Biochemist: The target is a YdhG-like domain-containing protein from Ilyobacter, possibly just one domain of it, and the design is a 67-residue minibinder.

Target: MLIENKKIPELIRNSCEIVDRLNKQFGEVTKDEEWKEEYGYWIKENEKYGLWFGMHFGIWNTFGFPLCFSINQKESDDFSKIKLLLDSQGYKSHLYKYADNYHELVVPVRKTHFKNPKVENEIGEIIREIIEILEKNIT

Starting design: MTPLEYLLEAFIILFEYFFKKFIKKVKKELNEESGESNEEIIEKELKKLFSFLFRMFKFLYKLFFKN

Computed backbone of the complex, before any changes:
């Protein structure tokens, strides 16, 4: 929940560096011109769903994690099935409200991933697992 | 170091990443046909950047000084 003040600058730097390195690996899907209170990118976006990865300031303020995945659905605002499937795979998730009829499902990156020297590989595996769940279950 | 000093350190770090994004965005716009002069494009994007940096500073203040 609370992170010591002395650790926050390094945490921010490491988080931004991870985002930059993974962006090179997966490529940027969208080129949003708007300045948002975030540092991240859409890993995948199609007519059914989107998967975002990055540092989101509002989510950090609400849930306490600087890095997260965020999932949107294009034709539904009901995340009940996807949330249950993520939970069953060990991925806790939170519904984050942007508007009355628009939410995104947020999956925080655990703190232990920041300190693991293989963190990029672990995040890559999580990305592939989440995409598989989304591909099989969002119609 | 004090909470304020850590806040300023965090702000400088974030500024480094967002300034690189600003430069990339301005370079892209300067290569597009927009009807705007180079000075108009740069001024417009600077105003957006400073407005954004103010919001970012407010977030950092919440992070360091509010529970």

How does the binder sit?

Structural biologist: It uses two helices. The first runs along a target helix, past Pro9, Ile12, Arg13 and Cys16, and reaches the target's loop residue Trp35. The second returns from that tryptophan, past the target's Phe57 and Trp60, to its Ile8 and Asn5. All structures and binding outcomes here are computational estimates, and none has been measured.

Biochemist: The first variant is K28H, in helix 1, where the binder's lysine has no lasting target contact. Is predicted binding up, down or flat?

Structural biologist: Flat. Histidine finds no steady partner either, which probably explains it. The starting design remains the incumbent, our best so far.

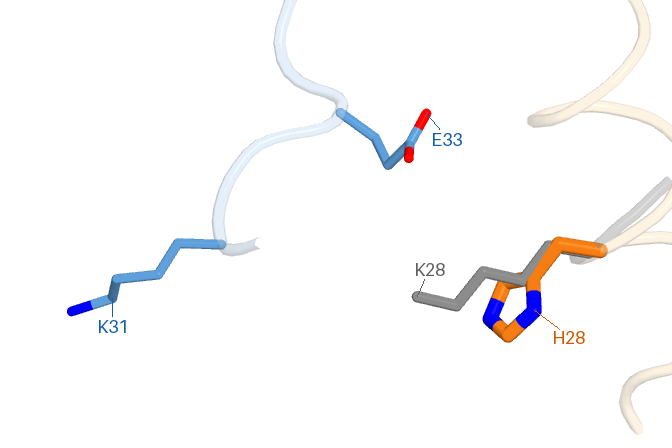
K28H near target Lys31 and Glu33, with the old side chain gray, the new one orange and target residues blue. Each close-up shows one of several predicted models, with close polar atoms joined by dashes; the text counts only contacts that most of the models share.

Biochemist: Binder Phe18, in helix 1, rests against target Trp35, Glu38 and Tyr39. Is F18H predicted to be harmful or helpful?

Structural biologist: Neither, apparently. Histidine leaves Trp35 but keeps the other neighbors and hydrogen-bonds to the Glu38 backbone, perhaps offsetting the lost packing. Phenylalanine stays.

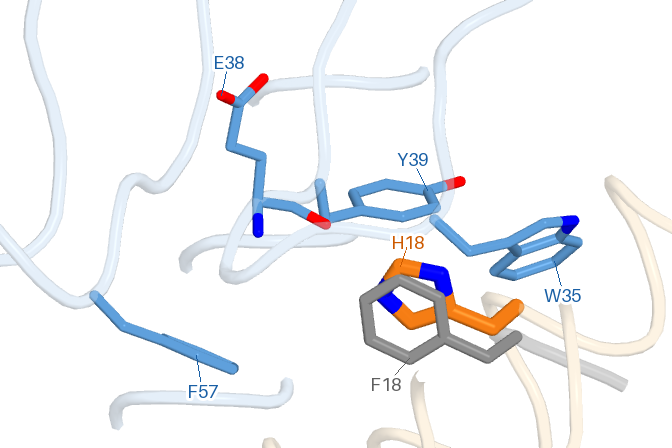
F18H with target Trp35, Glu38, Tyr39 and Phe57.

Biochemist: Binder Lys24, also in helix 1, has no steady hold on the target. Would you expect K24I to help engagement?

Structural biologist: No, predicted engagement seems unaffected. Isoleucine makes no lasting contact, so its hydrophobic surface presumably has nothing to bury against. The incumbent stands.

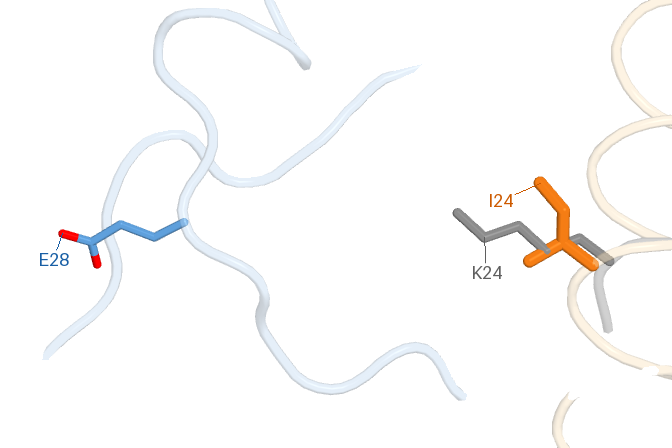
K24I near target Glu28.

Biochemist: Binder Leu14, in helix 1, lies against target Ile12 and Phe57. Weaker or stronger with L14V?

Structural biologist: Weaker, in the prediction, so leucine stays. Valine touches the same residues, but binder Tyr17 loses its hydrogen bond to target Glu17. I suspect the shorter side chain fills this hydrophobic patch less well.

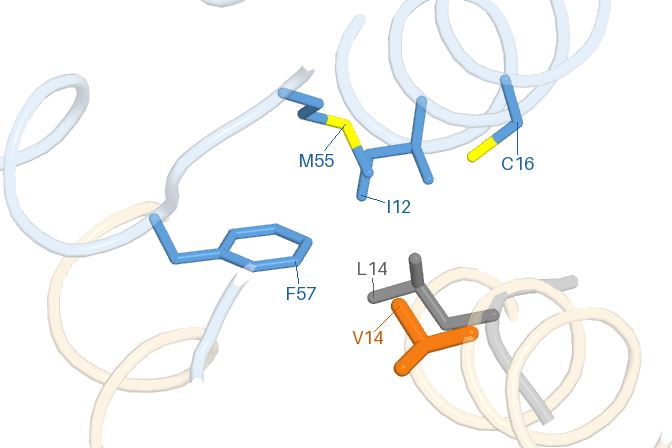
L14V with target Ile12, Cys16, Met55 and Phe57.

Biochemist: Binder Pro3, at the start of helix 1, only grazes target Asn5. Where does computed binding go after P3D?

Structural biologist: Up, making this the new incumbent. Aspartate sits against Asn5 and hydrogen-bonds to it, and the backbone of binder Phe64 now bonds to Asn5 too. A carboxylate can accept a hydrogen bond where a proline ring cannot, which plausibly secures this end.

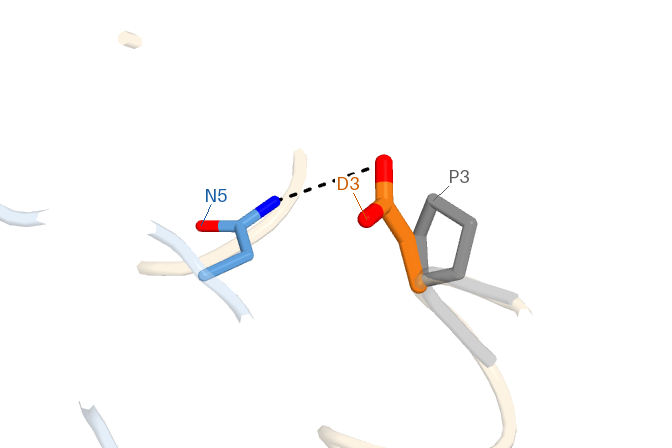
P3D with target Asn5.

Biochemist: Binder Leu60, in helix 2, just brushes target Ile12 and Phe57. Does L60Q look harmful or helpful?

Structural biologist: Harmful, apparently, in the model, so it is dropped. Glutamine brushes the same residues, while binder Arg55 stops packing against target Glu37. A polar amide may be unwelcome beside this hydrophobic patch.

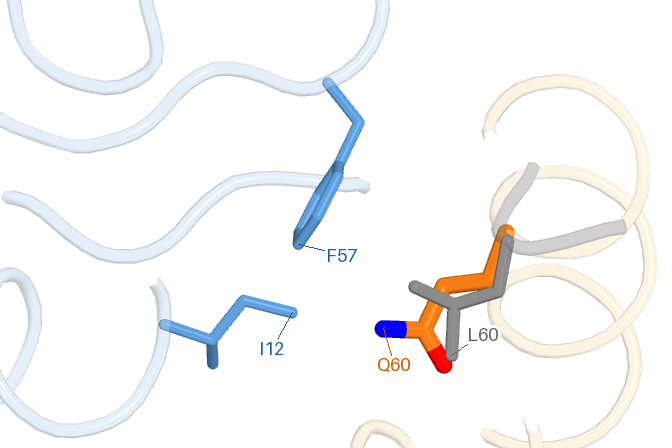
L60Q with target Ile12 and Phe57.

Biochemist: Binder Tyr17, in helix 1, contacts target Cys16, Glu17 and Tyr39, and hydrogen-bonds to the glutamate. Would you expect Y17T to help?

Structural biologist: No, it is predicted to hinder engagement, and tyrosine stays. Threonine keeps Cys16 and Tyr39 but loses Glu17. Its hydroxyl may suit those fairly nonpolar neighbors poorly, though the contacts don't settle the cause.

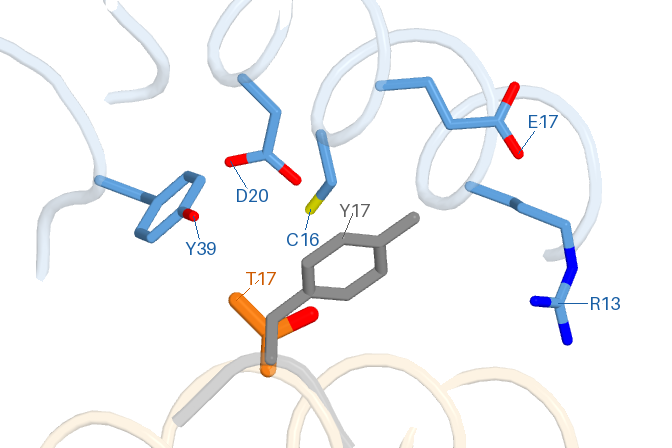
Y17T with target Arg13, Cys16, Glu17, Asp20 and Tyr39.

Biochemist: F59M and F64Y come together in helix 2. Binder Phe59 touches target Glu37 and Phe57, while Phe64 touches target Ile8 and Asn5, bonding to the latter through its backbone. Weaker or stronger?

Structural biologist: Neither, as modelled. Methionine keeps the old neighbors and adds target Gly58. Tyrosine keeps the packing and hydrogen-bonds to the Asn5 backbone. Both are bulky enough to cover similar ground, which may explain the tie. Neither is carried forward.

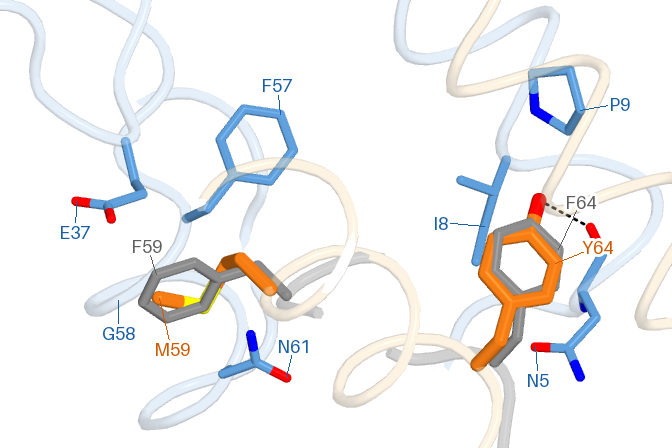
F59M and F64Y with target Asn5, Ile8, Pro9, Glu37, Phe57, Gly58 and Asn61.

Biochemist: Binder Phe52, in helix 2, lies along target Trp35, Lys36 and Glu37. Up, down or flat after F52E?

Structural biologist: Predicted binding is flat. Glutamate keeps only Lys36, but binder Glu45 now hydrogen-bonds to Trp35 and binder Lys48 leans on it, possibly compensating. The incumbent is unchanged.

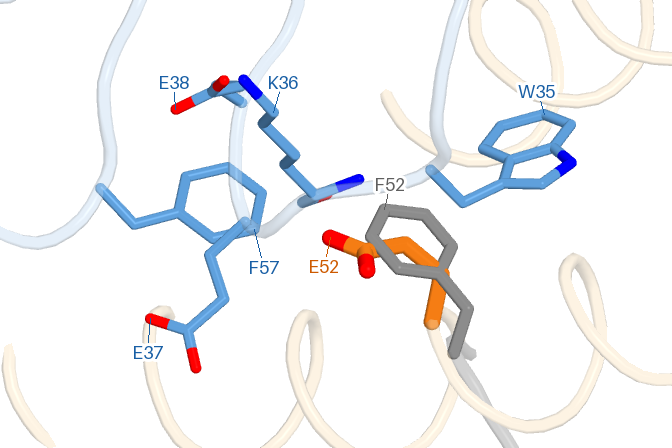
F52E with target Trp35, Lys36, Glu37, Glu38 and Phe57.

Biochemist: Binder Ala10, in helix 1, touches target Pro9, and Leu49, in helix 2, touches target Trp35. Is A10S with L49F harmful or helpful?

Structural biologist: Helpful, apparently, by the prediction, and both join Asp3 in the incumbent. Serine only skims target Ile8, Pro9 and Ile12, while phenylalanine takes over against Trp35. An aromatic ring might fit the indole better, but neither substitution appears alone, so neither gets the credit. Hydrogen bonds to target Asn5 and Glu33, from binder Phe64 and Lys25 respectively, actually disappear.

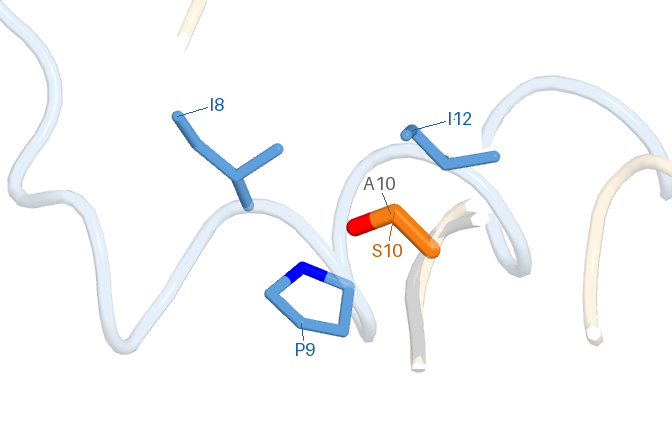
A10S with target Ile8, Pro9 and Ile12.

Biochemist: Now Y17V with N38D. Binder Tyr17 still meets target Cys16, Glu17 and Tyr39, while binder Asn38, in helix 2, has no regular partner. Would you expect the pair to help?

Structural biologist: No, modelled engagement seems unaffected, so the incumbent holds. Valine keeps Cys16 and Tyr39, and the aspartate gains no steady contact. The bond to Glu17 goes, as does binder Glu16's salt bridge with target Arg13, while binder Phe64 regains its backbone bond to target Asn5. These changes may balance.

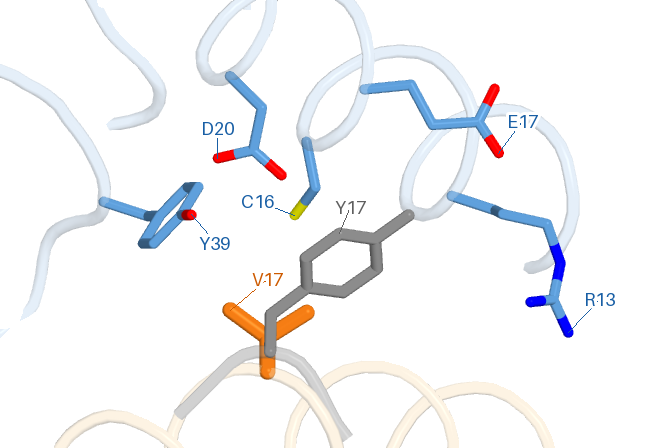
Y17V with target Arg13, Cys16, Glu17, Asp20 and Tyr39.

Biochemist: Binder Tyr6, in helix 1, covers target Asn5, Lys6 and Pro9, and Phe59 now meets target Phe57, Trp60 and Asn61. Weaker or stronger with Y6Q and F59L?

Structural biologist: Predicted weaker, so both are discarded. Glutamine hydrogen-bonds to the Lys6 backbone but leaves Asn5. Leucine keeps Phe57, reaches target Glu37 and bonds to Asn61 through its backbone, but leaves Trp60. Losing aromatic surface may outweigh the new bonds, though I can't say which substitution is responsible.

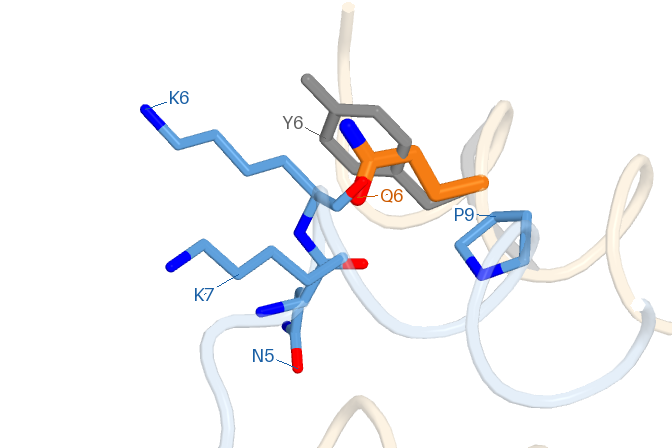
Y6Q with target Asn5, Lys6, Lys7 and Pro9.

Biochemist: Binder Glu45, in helix 2, has no stable target contact in the incumbent. What does predicted binding do after E45Q?

Structural biologist: It stays flat. Glutamine only grazes target Trp35, so the charge here probably matters little. Glutamate is retained.

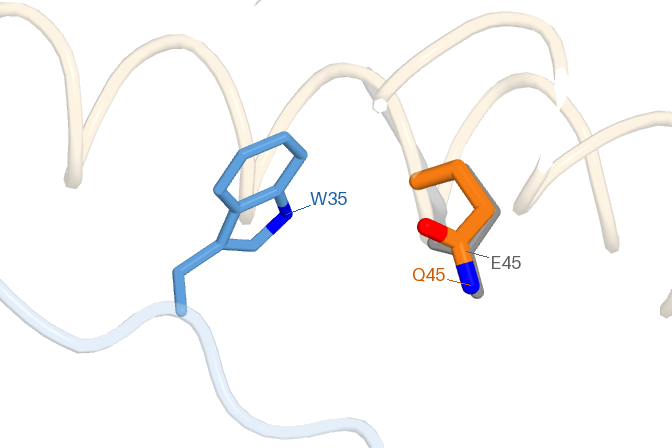
E45Q with target Trp35.

Biochemist: Binder Phe50, in helix 2, has no steady target contact either. Harmful or helpful to make F50K?

Structural biologist: Neither, apparently, for computed binding. Lysine also stays clear of the target, which likely explains why such a different side chain is tolerated. The incumbent stands.

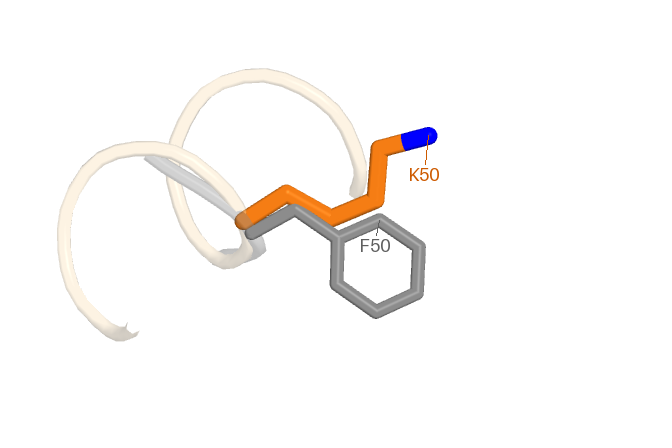
F50K, with no target residue near enough to be drawn.

Biochemist: In helix 1, binder Ile13 rests on target Pro9 and Arg13, while Lys28 has no steady partner. Would you expect I13N with K28R to help?

Structural biologist: No, the pair should hinder engagement, according to the model, and is dropped. Asparagine hydrogen-bonds to Arg13 and the new arginine forms a salt bridge with target Glu34. However, the binder shifts, so its Asp3 loses target Asn5 and its Tyr6 loses Pro9. Isoleucine's packing may have held the helix in place, or the new salt bridge may pull it away.

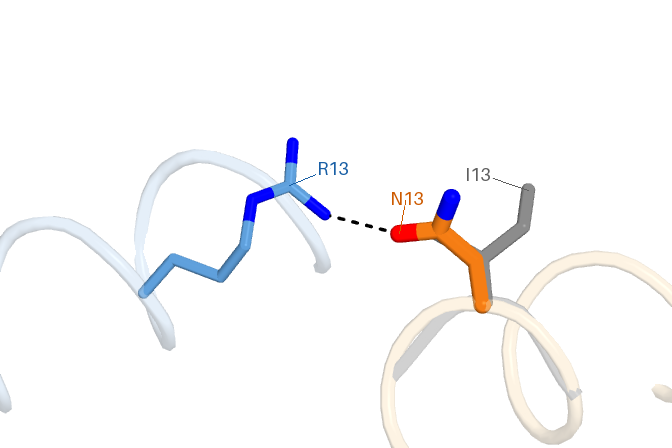
I13N with target Arg13, the old binder laid onto the new pose.

Biochemist: Take Y17V alone, replacing the binder tyrosine that contacts target Cys16, Glu17 and Tyr39. Weaker or stronger?

Structural biologist: Neither, in the prediction, and tyrosine stays. The contacts change as they did alongside N38D, so that substitution probably contributed little. Valine loses Glu17 just as threonine did, suggesting that nonpolar contact matters more here than the hydrogen bond. Threonine was in an earlier incumbent, though, so the comparison is imperfect.

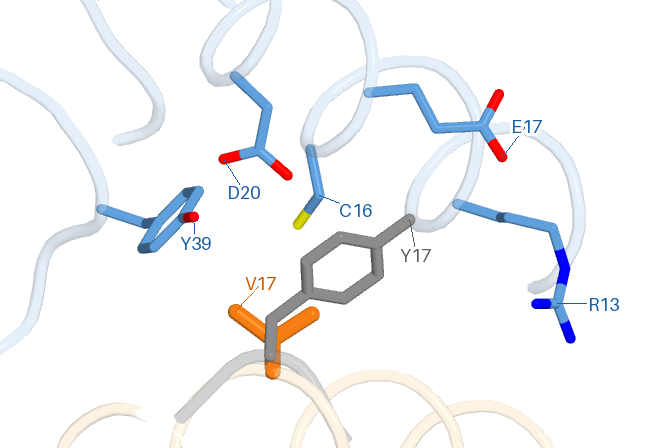
Y17V with target Arg13, Cys16, Glu17, Asp20 and Tyr39.

Biochemist: Binder Phe22, in helix 1, leans on target Trp35. Is modelled binding up, down or flat after F22L?

Structural biologist: Flat. Leucine maintains that contact, so a sizeable hydrophobic side chain seems sufficient. The incumbent keeps phenylalanine.

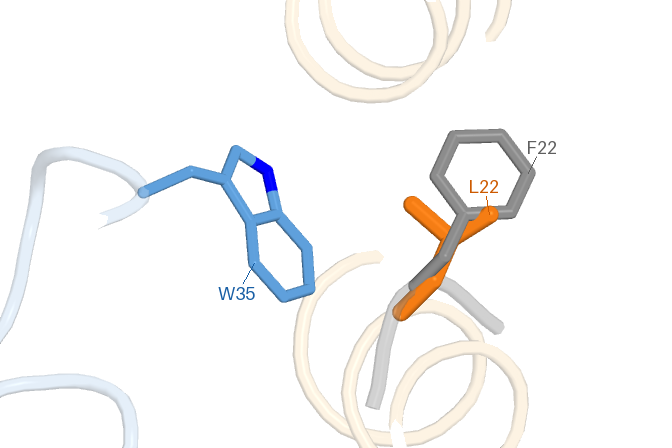
F22L with target Trp35.

Biochemist: Binder Leu14 now touches target Ile12, and Phe64 touches target Asn5 and Ile8. Is L14A with F64L harmful or helpful?

Structural biologist: Harmful, apparently, as computed, so neither is kept. Leucine at 64 preserves the packing and makes a backbone bond to Asn5, but alanine hardly reaches Ile12, and binder Phe18 and Phe52 lose target Phe57. Since L14V also fared worse, I suspect the shrinkage at 14, without excluding F64L.

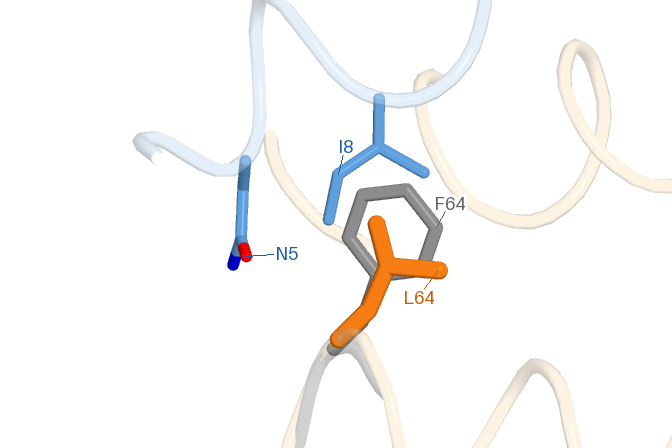
F64L with target Asn5 and Ile8.

Biochemist: Binder Arg55, in helix 2, hydrogen-bonds to the backbone of target Trp35 and lies against target Glu37 in a salt bridge. Would you expect R55I to help?

Structural biologist: No, predicted engagement seems unaffected, and arginine stays. Isoleucine still touches Glu37 but forms neither polar interaction. Those may be worth little if water competes for them.

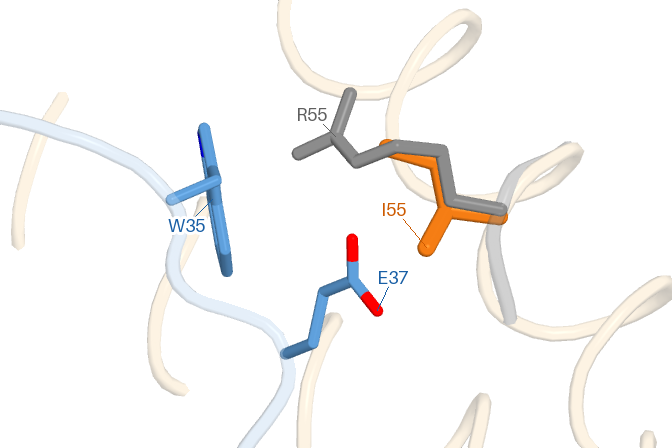
R55I with target Trp35 and Glu37.

Biochemist: Which design is best overall?

Structural biologist: The one carrying P3D, A10S and L49F. It is predicted to bind far better than the start, and its modelled interface is confident.

Final design: MTDLEYLLESFIILFEYFFKKFIKKVKKELNEESGESNEEIIEKELKKFFSFLFRMFKFLYKLFFKN

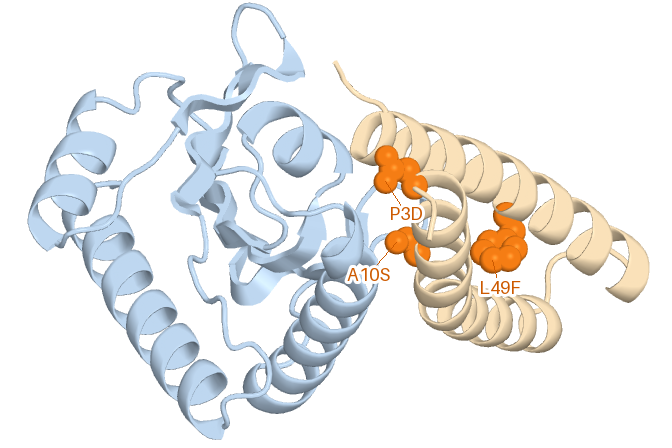
The whole final complex, with the target pale blue, the binder pale orange and side chains that differ from the start as orange spheres.

Biochemist: So what does this target want from a binder?

Structural biologist: The predictions favor a broad hydrophobic face with a polar anchor at one end: aspartate at binder position 3, bonding to target Asn5. They favor leucine at 14 against target Ile12, and at 60 beside Ile12 and Phe57. Around target Trp35, they favor phenylalanine at 49, with the caveat that it arrived with serine at 10, while 22 accepts phenylalanine or leucine. Position 17 takes tyrosine or valine against target Cys16 and Tyr39.

On evidence from paired substitutions only, they also favor keeping binder Tyr6 and Ile13 over target Pro9, and bulky side chains at 59 and 64, against target Phe57 and Ile8 respectively. Binder positions 24, 45 and 50 look permissive, and 18, 52 and 55 each tolerate a quite different residue despite touching the target.

They argue against shrinking 14, or putting glutamine at 60 or threonine at 17. Above all, avoid assuming that a new hydrogen bond or salt bridge will repay lost packing, since those trades at best break even in predicted binding.